# Design review: an antibody Fv against an ABM domain protein from Actinomycetota

The surface covered by the binder is mixed. One part is a helix rich in acidic residues with an arginine among them. Beside it lies a loop with two adjacent prolines, leading to a greasy patch. A second loop and strand edge, carrying both acidic and basic groups, complete the site. The target is an ABM domain-containing protein, and the binder is an antibody Fv with VH and VL chains. Structures and binding effects alike are computed predictions here; nothing was measured.

Target sequence: MPFARVVSFEGVSKDRMDEMNREMESGEPPEGFPPSELVALHDAEAEKSLVIIIFETEDDYKRGDEILDAMPAGDTPGRRTSVAKYNVAARMKS

Starting binder: VH: EVQLVESGGGLVQPGGSLRLSCATSGYTYKYYSIHWMRQAPGKGLEWVAGIYAVSGSTSHNQRFMDRFTISVDKSTSTAYMQMNSLRAEDTAVYYCARVYYNPWEGYSEISIVWGQGTLVTVSS VL: DIQMTQSPSSLSASVGDRVTITCRASQDIRDSLNWYQQKPGKAPKLLIYYADTLQSGVPSRFSGSGSGTDYTLTISSLQPEDFATYYCQQDYERSWTFGQGTKVEIK

Folding the sequences together gives this model.
Amino acid sequence: MPFARVVSFEGVSKDRMDEMNREMESGEPPEGFPPSELVALHDAEAEKSLVIIIFETEDDYKRGDEILDAMPAGDTPGRRTSVAKYNVAARMKS
Amino acid sequence: EVQLVESGGGLVQPGGSLRLSCATSGYTYKYYSIHWMRQAPGKGLEWVAGIYAVSGSTSHNQRFMDRFTISVDKSTSTAYMQMNSLRAEDTAVYYCARVYYNPWEGYSEISIVWGQGTLVTVSS
Amino acid sequence: DIQMTQSPSSLSASVGDRVTITCRASQDIRDSLNWYQQKPGKAPKLLIYYADTLQSGVPSRFSGSGSGTDYTLTISSLQPEDFATYYCQQDYERSWTFGQGTKVEIK
């Protein structure tokens, strides 16, 4: 059963988000990170973002969450306002 | 424990050049930016330039953009600032700072480390 | 670019005093405002980030507040080790800007 890790931010300027996206596109996931899909969403007018990581199993979610917790604290654009765990109820591609 | 050490400062004549280095020792994490600041004697802090280590993307204070260039050698965890056409008003202590970030976690906690500075004196 | 204006440029205070320093940005910086402390001959030390969040290891007598263009650093009860110069700095954009600094001196 897939699980999603959903992180919300506010105060995310377009300039800072563009740089973060460039870094993500040029880099690799952390060593040993479970199979996953990442989607980053940004509303440039409201200056809000969401970082969504979907893991195919709950064990992968737990391992991914542990790996992220073990990394150095970092300064990303804006302030994190929530971290939430969801079951993936539906997932469709056309 | 992460430590930053600036080097390459010294006395130089007007019109001359210097290359500053900012070396990291200890633990290194690959997602970071390096920022260069300066502080003239008795004056405030002034931002000079920044570079993102993975992409190589740079930003510059427009006051200096044509005279100072920055780079990172990821294999040695060392950042550089090449300063050309130096003037007396460039006399300052130059600091580097390393800012870590985690694009996957999205934490808003800051991790910033400053060096102790290197003095550049431009005088005839 | 974003200009940062600090007030006052200097102040004299006694141990135990409440000290307030203000910083005004030339545009809304969405709380992307940091406060630094610098002692003579030393690198700056981060005190507060994202306007109001205290950096780990910084004493609770330091606090930050404000939003939009107007921000404040407060020291609730000044201690001998707090005599220093304080800077605000914006990182709303990749191009940073510092305020001109506020020197806090012994009365």
């Amino acid at each position: 059963m897939p699980f999603a890790r959903v992180v919300s931010f506010e105060g995310v300027s377009k300039d800072r988000m563009d740089e973060m996206n460039r870094e993500m596109e040029s880099g690799e996931p952390p060593e040993g990170f479970p199979p996953s899909e990442l989607v980053a969403l940004h509303d440039a007018e409201a200056e809000k973002s969401l970082v969504i990581i979907i893991f195919e199993t709950e064990d992968d979610y737990k391992r991914g969450d542990e790996i992220l917790d073990a990394m150095p604290a970092g300064d990303t654009p804006g302030r994190r306002t929530s971290v939430a765990k969801y079951n993936v109820a539906a997932r469709m591609k056309s | 424990e992460v430590q930053l050490v600036e080097s390459g400062g010294g006395l130089v004549q007007p019109g001359g050049s210097l290359r500053l280095s900012c070396a990291t020792s200890g633990y290194t994490y690959k997602y970071y930016s390096i920022h260069w600041m300066r502080q003239a004697p008795g004056k405030g802090l002034e931002w000079v330039a920044g570079i993102y280590a993975v992409s190589g993307s740079t930003s510059h204070n427009q006051r200096f953009m044509d005279r100072f260039t920055i780079s990172v050698d990821k294999s040695t965890s060392t950042a550089y600032m090449q300063m050309n056409s130096l003037r007396a008003e460039d006399t300052a202590v130059y600091y580097c700072a390393r800012v870590y970030y985690n694009p996957w976690e999205g934490y808003s906690e800051i991790s910033i480390v400053w060096g102790q500075g290197t003095l550049v004196t431009v005088s005839s | 670019d974003i200009q940062m204006t600090q007030s006052p440029s200097s102040l004299s205070a006694s141990v135990g005093d409440r000290v307030t320093i203000t910083c005004r940005a030339s545009q809304d910086i969405r709380d992307s405002l940091n406060w630094y402390q610098q002692k003579p001959g030393k690198a700056p030390k981060l005190l507060i980030y994202y306007a109001d969040t205290l950096q780990s290891g910084v004493p609770s007598r330091f606090s930050g507040s404000g939003s939009g263009t107007d921000y404040t650093l407060t020291i609730s009860s000044l201690q001998p080790e707090d005599f220093a110069t304080y800077y605000c700095q914006q990182d709303y954009e990749r191009s940073w800007t510092f305020g001109q600094g506020t020197k806090v001196e012994i009365k």

Numbering runs sequentially along each chain. In the starting model, VH Tyr52, Ser55, Ser57 and Tyr101 met target Glu19 and Glu23 on the helix, while VH Trp104 sat against target Pro29, Pro30 and Leu38. VL Arg30, Asp52, Tyr92 and Arg94 held the other side. Each step below was compared with the incumbent, the best design up to that point.

## Step 1: VH Y100K

Looked at VH Y100K first. Predicted call: does nothing to binding. The incumbent stayed. Tyr100, in CDR-H3, paired with target Asp75 through its backbone. Lys100 kept that pairing and also packed against target Pro72. The main contact did not depend on the side chain, which probably explains the tolerance.

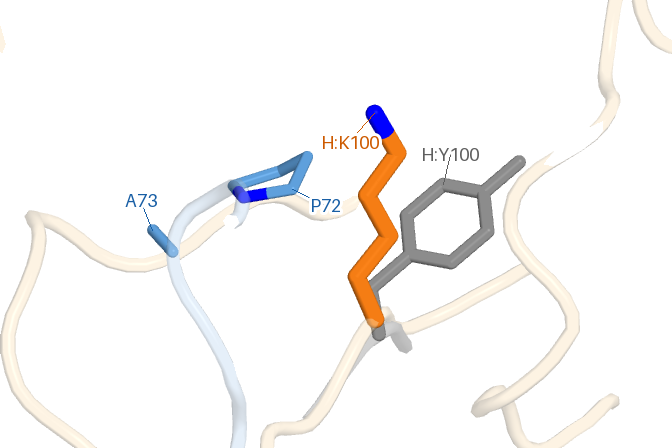
VH Y100K beside target Pro72 and Ala73, with the old side chain in gray, the new one in orange and the target's residues in blue. Each close-up shows one of several predicted models, with close polar atoms joined by dashes; the text counts only contacts that most of the models share.

## Step 2: VL R94A

In this model, VL R94A appeared to leave the binder no better or worse at binding the target, so the incumbent stayed. Arg94, in CDR-L3, formed salt bridges with target Asp15 and Glu19 but also sat near the like charge of Arg22. Ala94 lost the salt bridges and kept its backbone hydrogen bond to Asp15. Relief from Arg22, plus a new hydrogen bond from VH Tyr52 to Glu19, may have offset the loss.

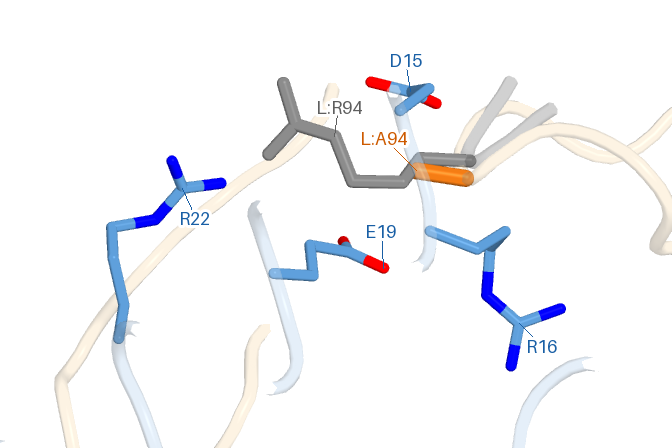
VL R94A beside target Asp15, Arg16, Glu19 and Arg22.

## Step 3: VH Y31F + W104Y

VH Y31F + W104Y in the binder — predicted to strengthen binding to the target. The pair became the incumbent. In CDR-H1, Phe31 gave up the hydrogen bond that Tyr31's side chain had made to the backbone of target Glu28. In CDR-H3, Tyr104 still packed on Pro29, Pro30 and Leu38, and reached Leu68 as well. A smaller aromatic ring may suit this pocket better, though the pair leaves the credit unassigned.

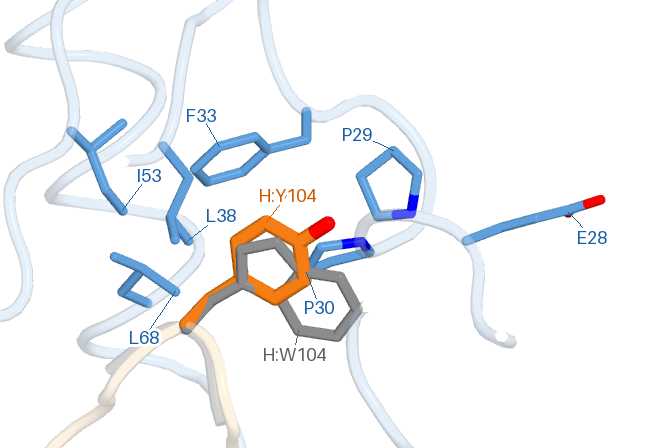
VH W104Y beside target Glu28, Pro29, Pro30, Phe33, Leu38, Ile53 and Leu68.

## Step 4: VH S108N + VL Y92N

Looked at VH S108N + VL Y92N together. Predicted call: reduces binding, by a large margin. The incumbent stayed. VH Ser108 had only grazed target Gly74. VL Tyr92, in CDR-L3, had packed on target Ser13 and Glu47 and hydrogen-bonded to both. The variant's placement on the target was too uncertain to read new contacts from, so the cause could not be pinned to either change.

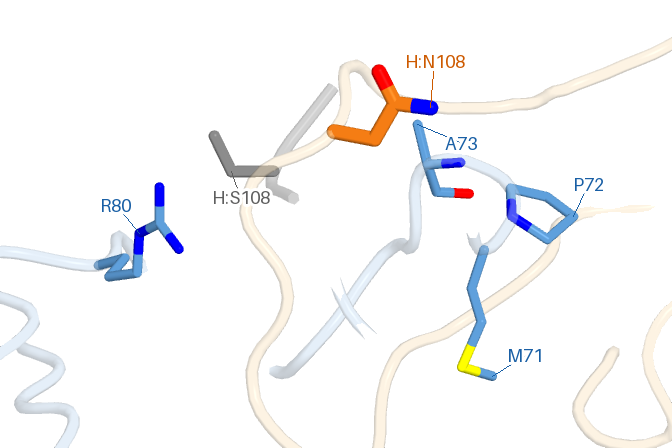
VH S108N, with the variant laid onto the earlier design's pose, beside target Met71, Pro72, Ala73 and Arg80.

## Step 5: VH Y107P + VL D91I

In this model, VH Y107P + VL D91I appeared to leave the binder worse at binding the target, and the incumbent stayed. VH Tyr107 had made only light contact near target Ala73, Gly74 and Arg80; Pro107 packed on Asp69. VL Ile91 kept the backbone hydrogen bond to target Arg16 and removed a like charge near Asp75. These contacts do not explain the loss.

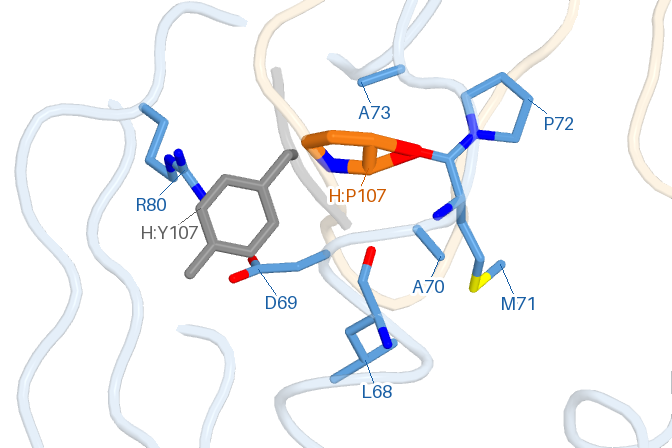
VH Y107P beside target Leu68, Asp69, Ala70, Met71, Pro72, Ala73 and Arg80.

## Step 6: VH V54F + Y100D

VH V54F + Y100D in the binder — predicted to weaken binding to the target. The incumbent stayed. Val54, in CDR-H2, had packed on target Glu23 and Ser26; Phe54 shifted to Ser26 and Gly27. Asp100 still packed on Pro72, but its backbone paired with Gly74 instead of Asp75. Phenylalanine's bulk may have pushed position 54 off Glu23, though either change could be responsible.

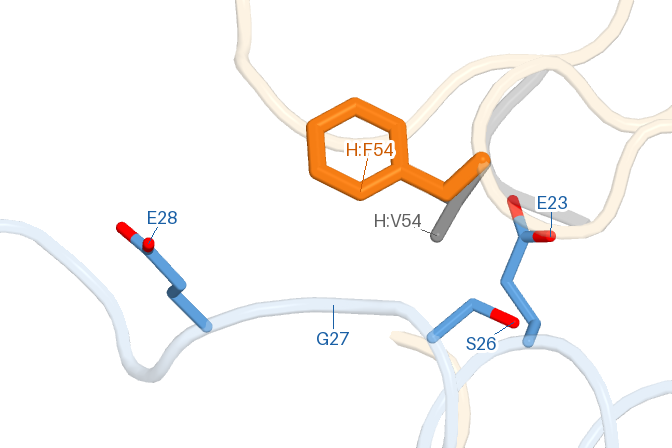
VH V54F beside target Glu23, Ser26, Gly27 and Glu28.

## Step 7: VL D91G

Looked at VL D91G alone. Predicted call: reduces binding. The incumbent stayed. Gly91 kept the backbone hydrogen bond to target Arg16 and removed the like charge near Asp75, while VH Asn102 and Tyr107 gained contacts elsewhere. On contacts alone this should not have hurt, so the result remains unexplained.

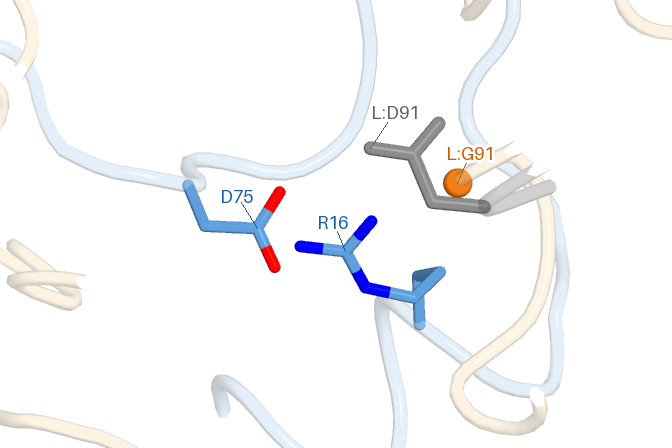
VL D91G beside target Arg16 and Asp75.

## Step 8: VH Y29L + Y104L

In this model, VH Y29L + Y104L appeared to leave the binder far worse at binding the target, and the incumbent stayed. Tyr29, in CDR-H1, had packed on target Met71 and Pro72; Leu29 kept only Pro72. Leu104 held Pro30, Leu38 and Leu68 but lost Pro29. Leucine is greasy but not aromatic, and losing two rings beside prolines is a plausible cause. The two losses cannot be separated.

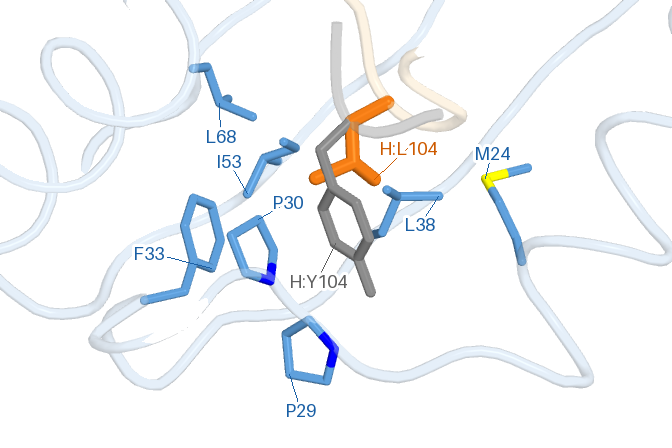
VH Y104L beside target Met24, Pro29, Pro30, Phe33, Leu38, Ile53 and Leu68.

## Step 9: VH Y107N + S108D

VH Y107N + S108D in the binder — predicted to strengthen binding to the target. The pair was carried forward as the incumbent. Where Tyr107 had made only light contact, Asn107 paired through its backbone with target Leu68, Met71 and Ala73, and its side chain hydrogen-bonded to the backbone of Asp69 and Met71. Asp108 came near Arg80. A compact polar side chain probably suits this stretch of exposed backbone, although Asp108's share is unknown.

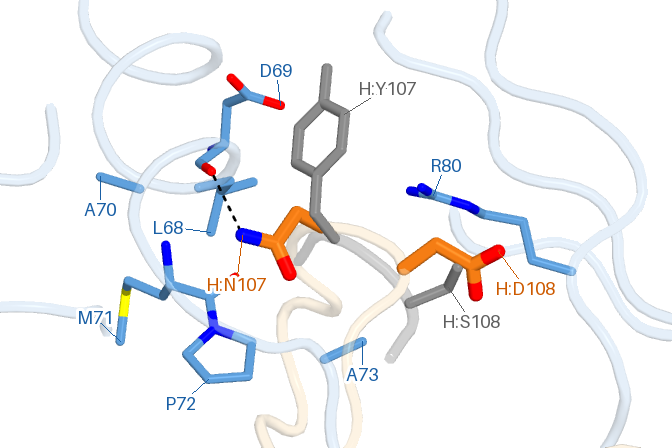
VH Y107N + S108D beside target Leu68, Asp69, Ala70, Met71, Pro72, Ala73 and Arg80.

## Step 10: VH V54L + S111T

Looked at VH V54L + S111T. Predicted call: reduces binding. The incumbent stayed. Leu54 left target Glu23 for Ser26 and Gly27, while Thr111, late in CDR-H3, stayed lightly placed near Pro72 and Gly74, as Ser111 had been. Asp108 gained a salt bridge with Arg80, but Asn107 lost its pairing with Leu68. Leucine's extra size may have caused the shift at position 54.

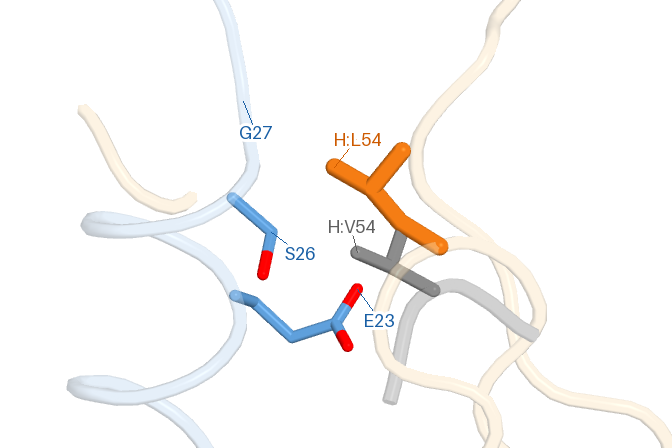
VH V54L beside target Glu23, Ser26 and Gly27.

## Step 11: VH F31L + S55I

In this model, VH F31L + S55I appeared to leave the binder far worse at binding the target, so the incumbent stayed. Ser55, in CDR-H2, had hydrogen-bonded through its side chain to target Glu19 and Glu23. Ile55 packed on Arg22 and Glu23 and kept only the backbone hydrogen bond to Glu23. Leu31 also lost most of Phe31's packing. Isoleucine's side chain cannot hydrogen-bond to the acids, a likely part of the loss.

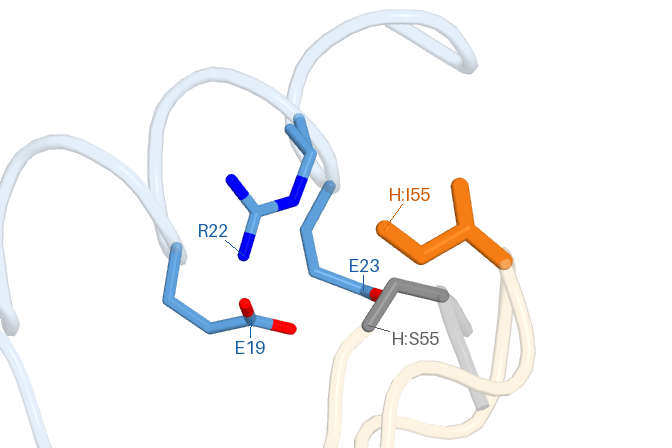
VH S55I beside target Glu19, Arg22 and Glu23.

## Step 12: VH V54I + N102S

VH V54I + N102S in the binder — predicted to weaken binding to the target. The incumbent stayed. Ile54 kept target Glu23, added a backbone hydrogen bond to it, and touched Ser26. Asn102, in CDR-H3, had paired with Ala73 and bonded to Thr76 through its backbone; Ser102 lost both. The damage seems likelier to lie at position 102, but the pair does not prove it.

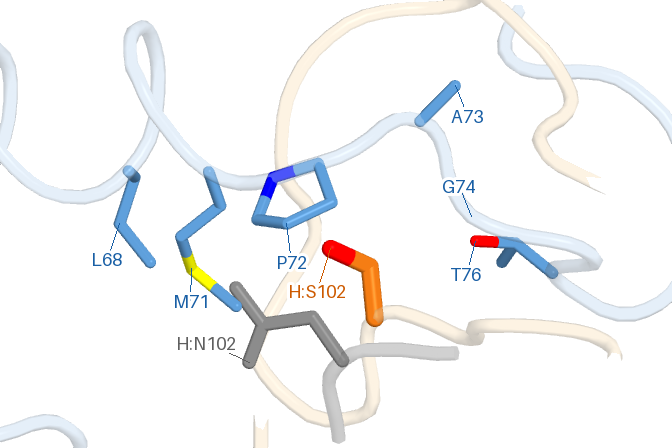
VH N102S beside target Leu68, Met71, Pro72, Ala73, Gly74 and Thr76.

## Step 13: VH S55Y + N107M

Looked at VH S55Y + N107M. Predicted call: reduces binding, by a large margin. The incumbent stayed. Tyr55 packed on target Arg22, Glu23 and Ser26 but lost Ser55's side-chain hydrogen bonds to Glu19 and Glu23. Met107 packed on Ala73 and Gly74 and lost Asn107's whole hydrogen-bond network. Methionine's largely nonpolar side chain is a poor substitute there, though both positions lost bonds.

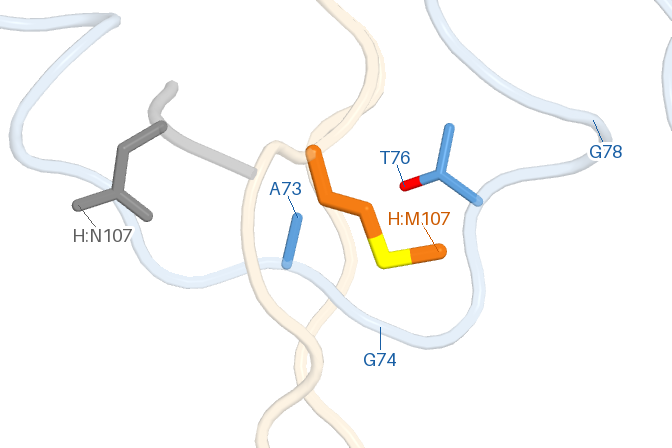
VH N107M, with the old binder laid onto the new pose, beside target Ala73, Gly74, Thr76 and Gly78.

## Step 14: VH Y52E + VL D52P

In this model, VH Y52E + VL D52P appeared to leave the binder far worse at binding the target, and the incumbent stayed. VH Tyr52, in CDR-H2, had packed on target Glu19 and Glu23. Glu52 put a like charge beside both, despite a salt bridge with Arg22. VL Pro52, in CDR-L2, lost Asp52's salt bridge with Arg79. Unfavorable charge at both sites is a reasonable inference, with the shares unknown.

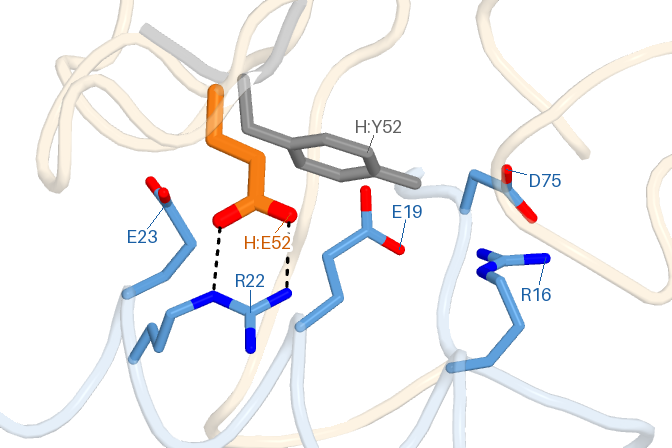
VH Y52E beside target Arg16, Glu19, Arg22, Glu23 and Asp75.

## Step 15: VH V54I + S111K

VH V54I + S111K in the binder — predicted to weaken binding to the target greatly. The incumbent stayed. This time Ile54 packed on target Ser26 and not Glu23. Lys111 only grazed Ala73. Phe31 lost its packing on Glu23 and Gly27, and Asn102 lost its pairing with Ala73. The contacts show a loosened interface but not which change loosened it.

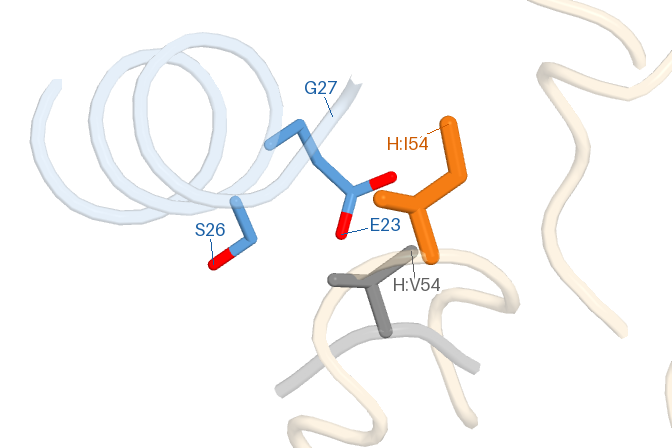
VH V54I beside target Glu23, Ser26 and Gly27.

## Step 16: VL Y92T

Looked at VL Y92T alone. Predicted call: reduces binding, by a large margin. The incumbent stayed. Tyr92 had packed on target Ser13 and Glu47 and hydrogen-bonded to both; Thr92 lost all of this and only came near Arg16. Threonine is smaller and has no ring, so it probably could not fill the space.

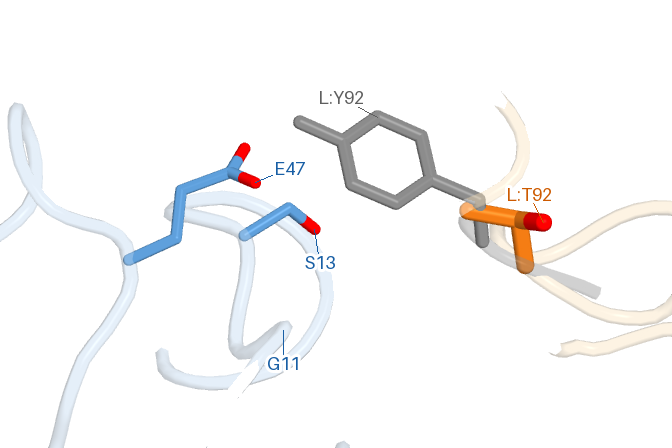
VL Y92T beside target Gly11, Ser13 and Glu47.

## Step 17: VH Y101Q + VL E93W

In this model, VH Y101Q + VL E93W appeared to leave the binder worse at binding the target, so the incumbent stayed. VH Tyr101, in CDR-H3, had packed on target Met20, Glu23 and Asp75 and hydrogen-bonded to Glu23; Gln101 kept only Asp75. VL Trp93 gained packing on Ser13. Glutamine lacks the aromatic ring, which may explain the lost packing, but the pair was not separated.

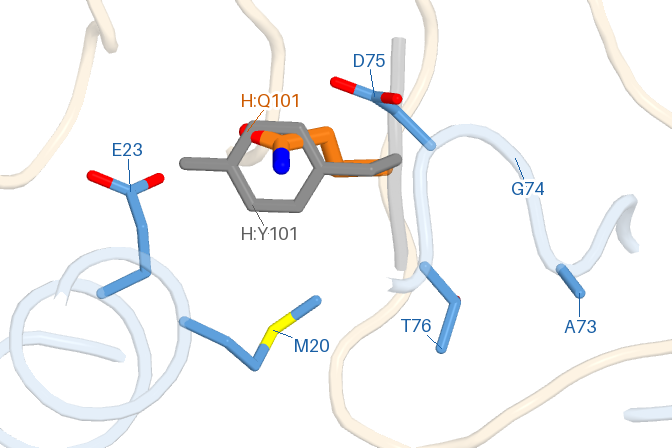
VH Y101Q beside target Met20, Glu23, Ala73, Gly74, Asp75 and Thr76.

## Step 18: VH S111E

VH S111E in the binder — predicted to strengthen binding to the target. It became the incumbent. Glu111 itself only skimmed target Pro72, much as Ser111 had. Elsewhere, VH Lys30 gained a salt bridge with Glu28, and Tyr100 packed on Gly74. The change stood alone, so the predicted gain belongs to it, but its own contacts do not show why.

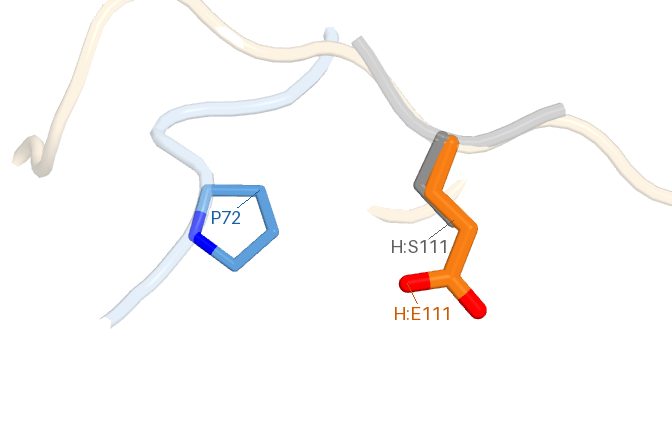
VH S111E beside target Pro72.

## The best design

The best design was the one from step 18, carrying VH Y31F, W104Y, Y107N, S108D and S111E, with VL unchanged. It was predicted to bind far better than the start.

Final binder: VH: EVQLVESGGGLVQPGGSLRLSCATSGYTYKFYSIHWMRQAPGKGLEWVAGIYAVSGSTSHNQRFMDRFTISVDKSTSTAYMQMNSLRAEDTAVYYCARVYYNPYEGNDEIEIVWGQGTLVTVSS VL: DIQMTQSPSSLSASVGDRVTITCRASQDIRDSLNWYQQKPGKAPKLLIYYADTLQSGVPSRFSGSGSGTDYTLTISSLQPEDFATYYCQQDYERSWTFGQGTKVEIK

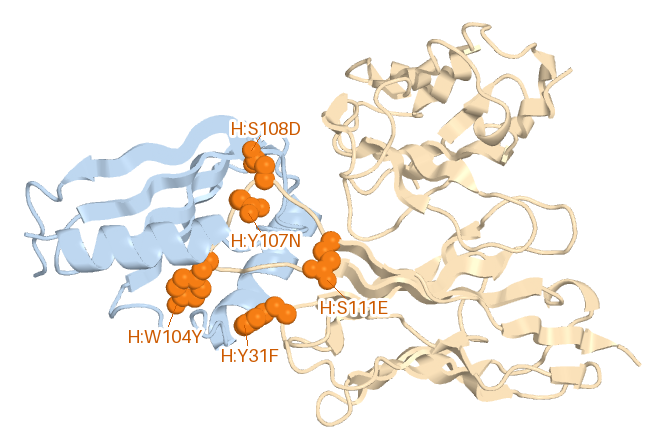
The whole final complex, with the target in pale blue, the binder in pale orange and the side chains that differ from the start as orange spheres.

## What this target wants from a binder

The predictions favored small hydroxyl side chains facing the acidic helix: VH Ser55 and Ser57 hydrogen-bonded to target Glu19, and both larger replacements at 55 sat in far worse pairs. Tyrosines at VH 52 and 101 suited the same helix; an acid at 52 is best avoided.

At the prolines, an aromatic residue at VH 104 looked important, with tyrosine in the best design and leucine in a far worse pair. Along target Leu68 to Ala73, Asn107 offered the richest hydrogen bonding, while proline and methionine there came in losing pairs. VH Asn102 is worth keeping for its pairing with Ala73.

On VL, Tyr92 was the clearest need, since its loss alone was predicted to be very costly. Asp91 should also stay, for reasons the contacts do not reveal. Asp52 paired with target Arg79 and is a sensible one to hold. Arg94 was open to change, as was VH Tyr100 to lysine.

VH Val54 is best left alone: phenylalanine, leucine and isoleucine all appeared in losing designs, though always with a partner change. At VH 111, glutamate was favored, while threonine and lysine appeared only in losing pairs.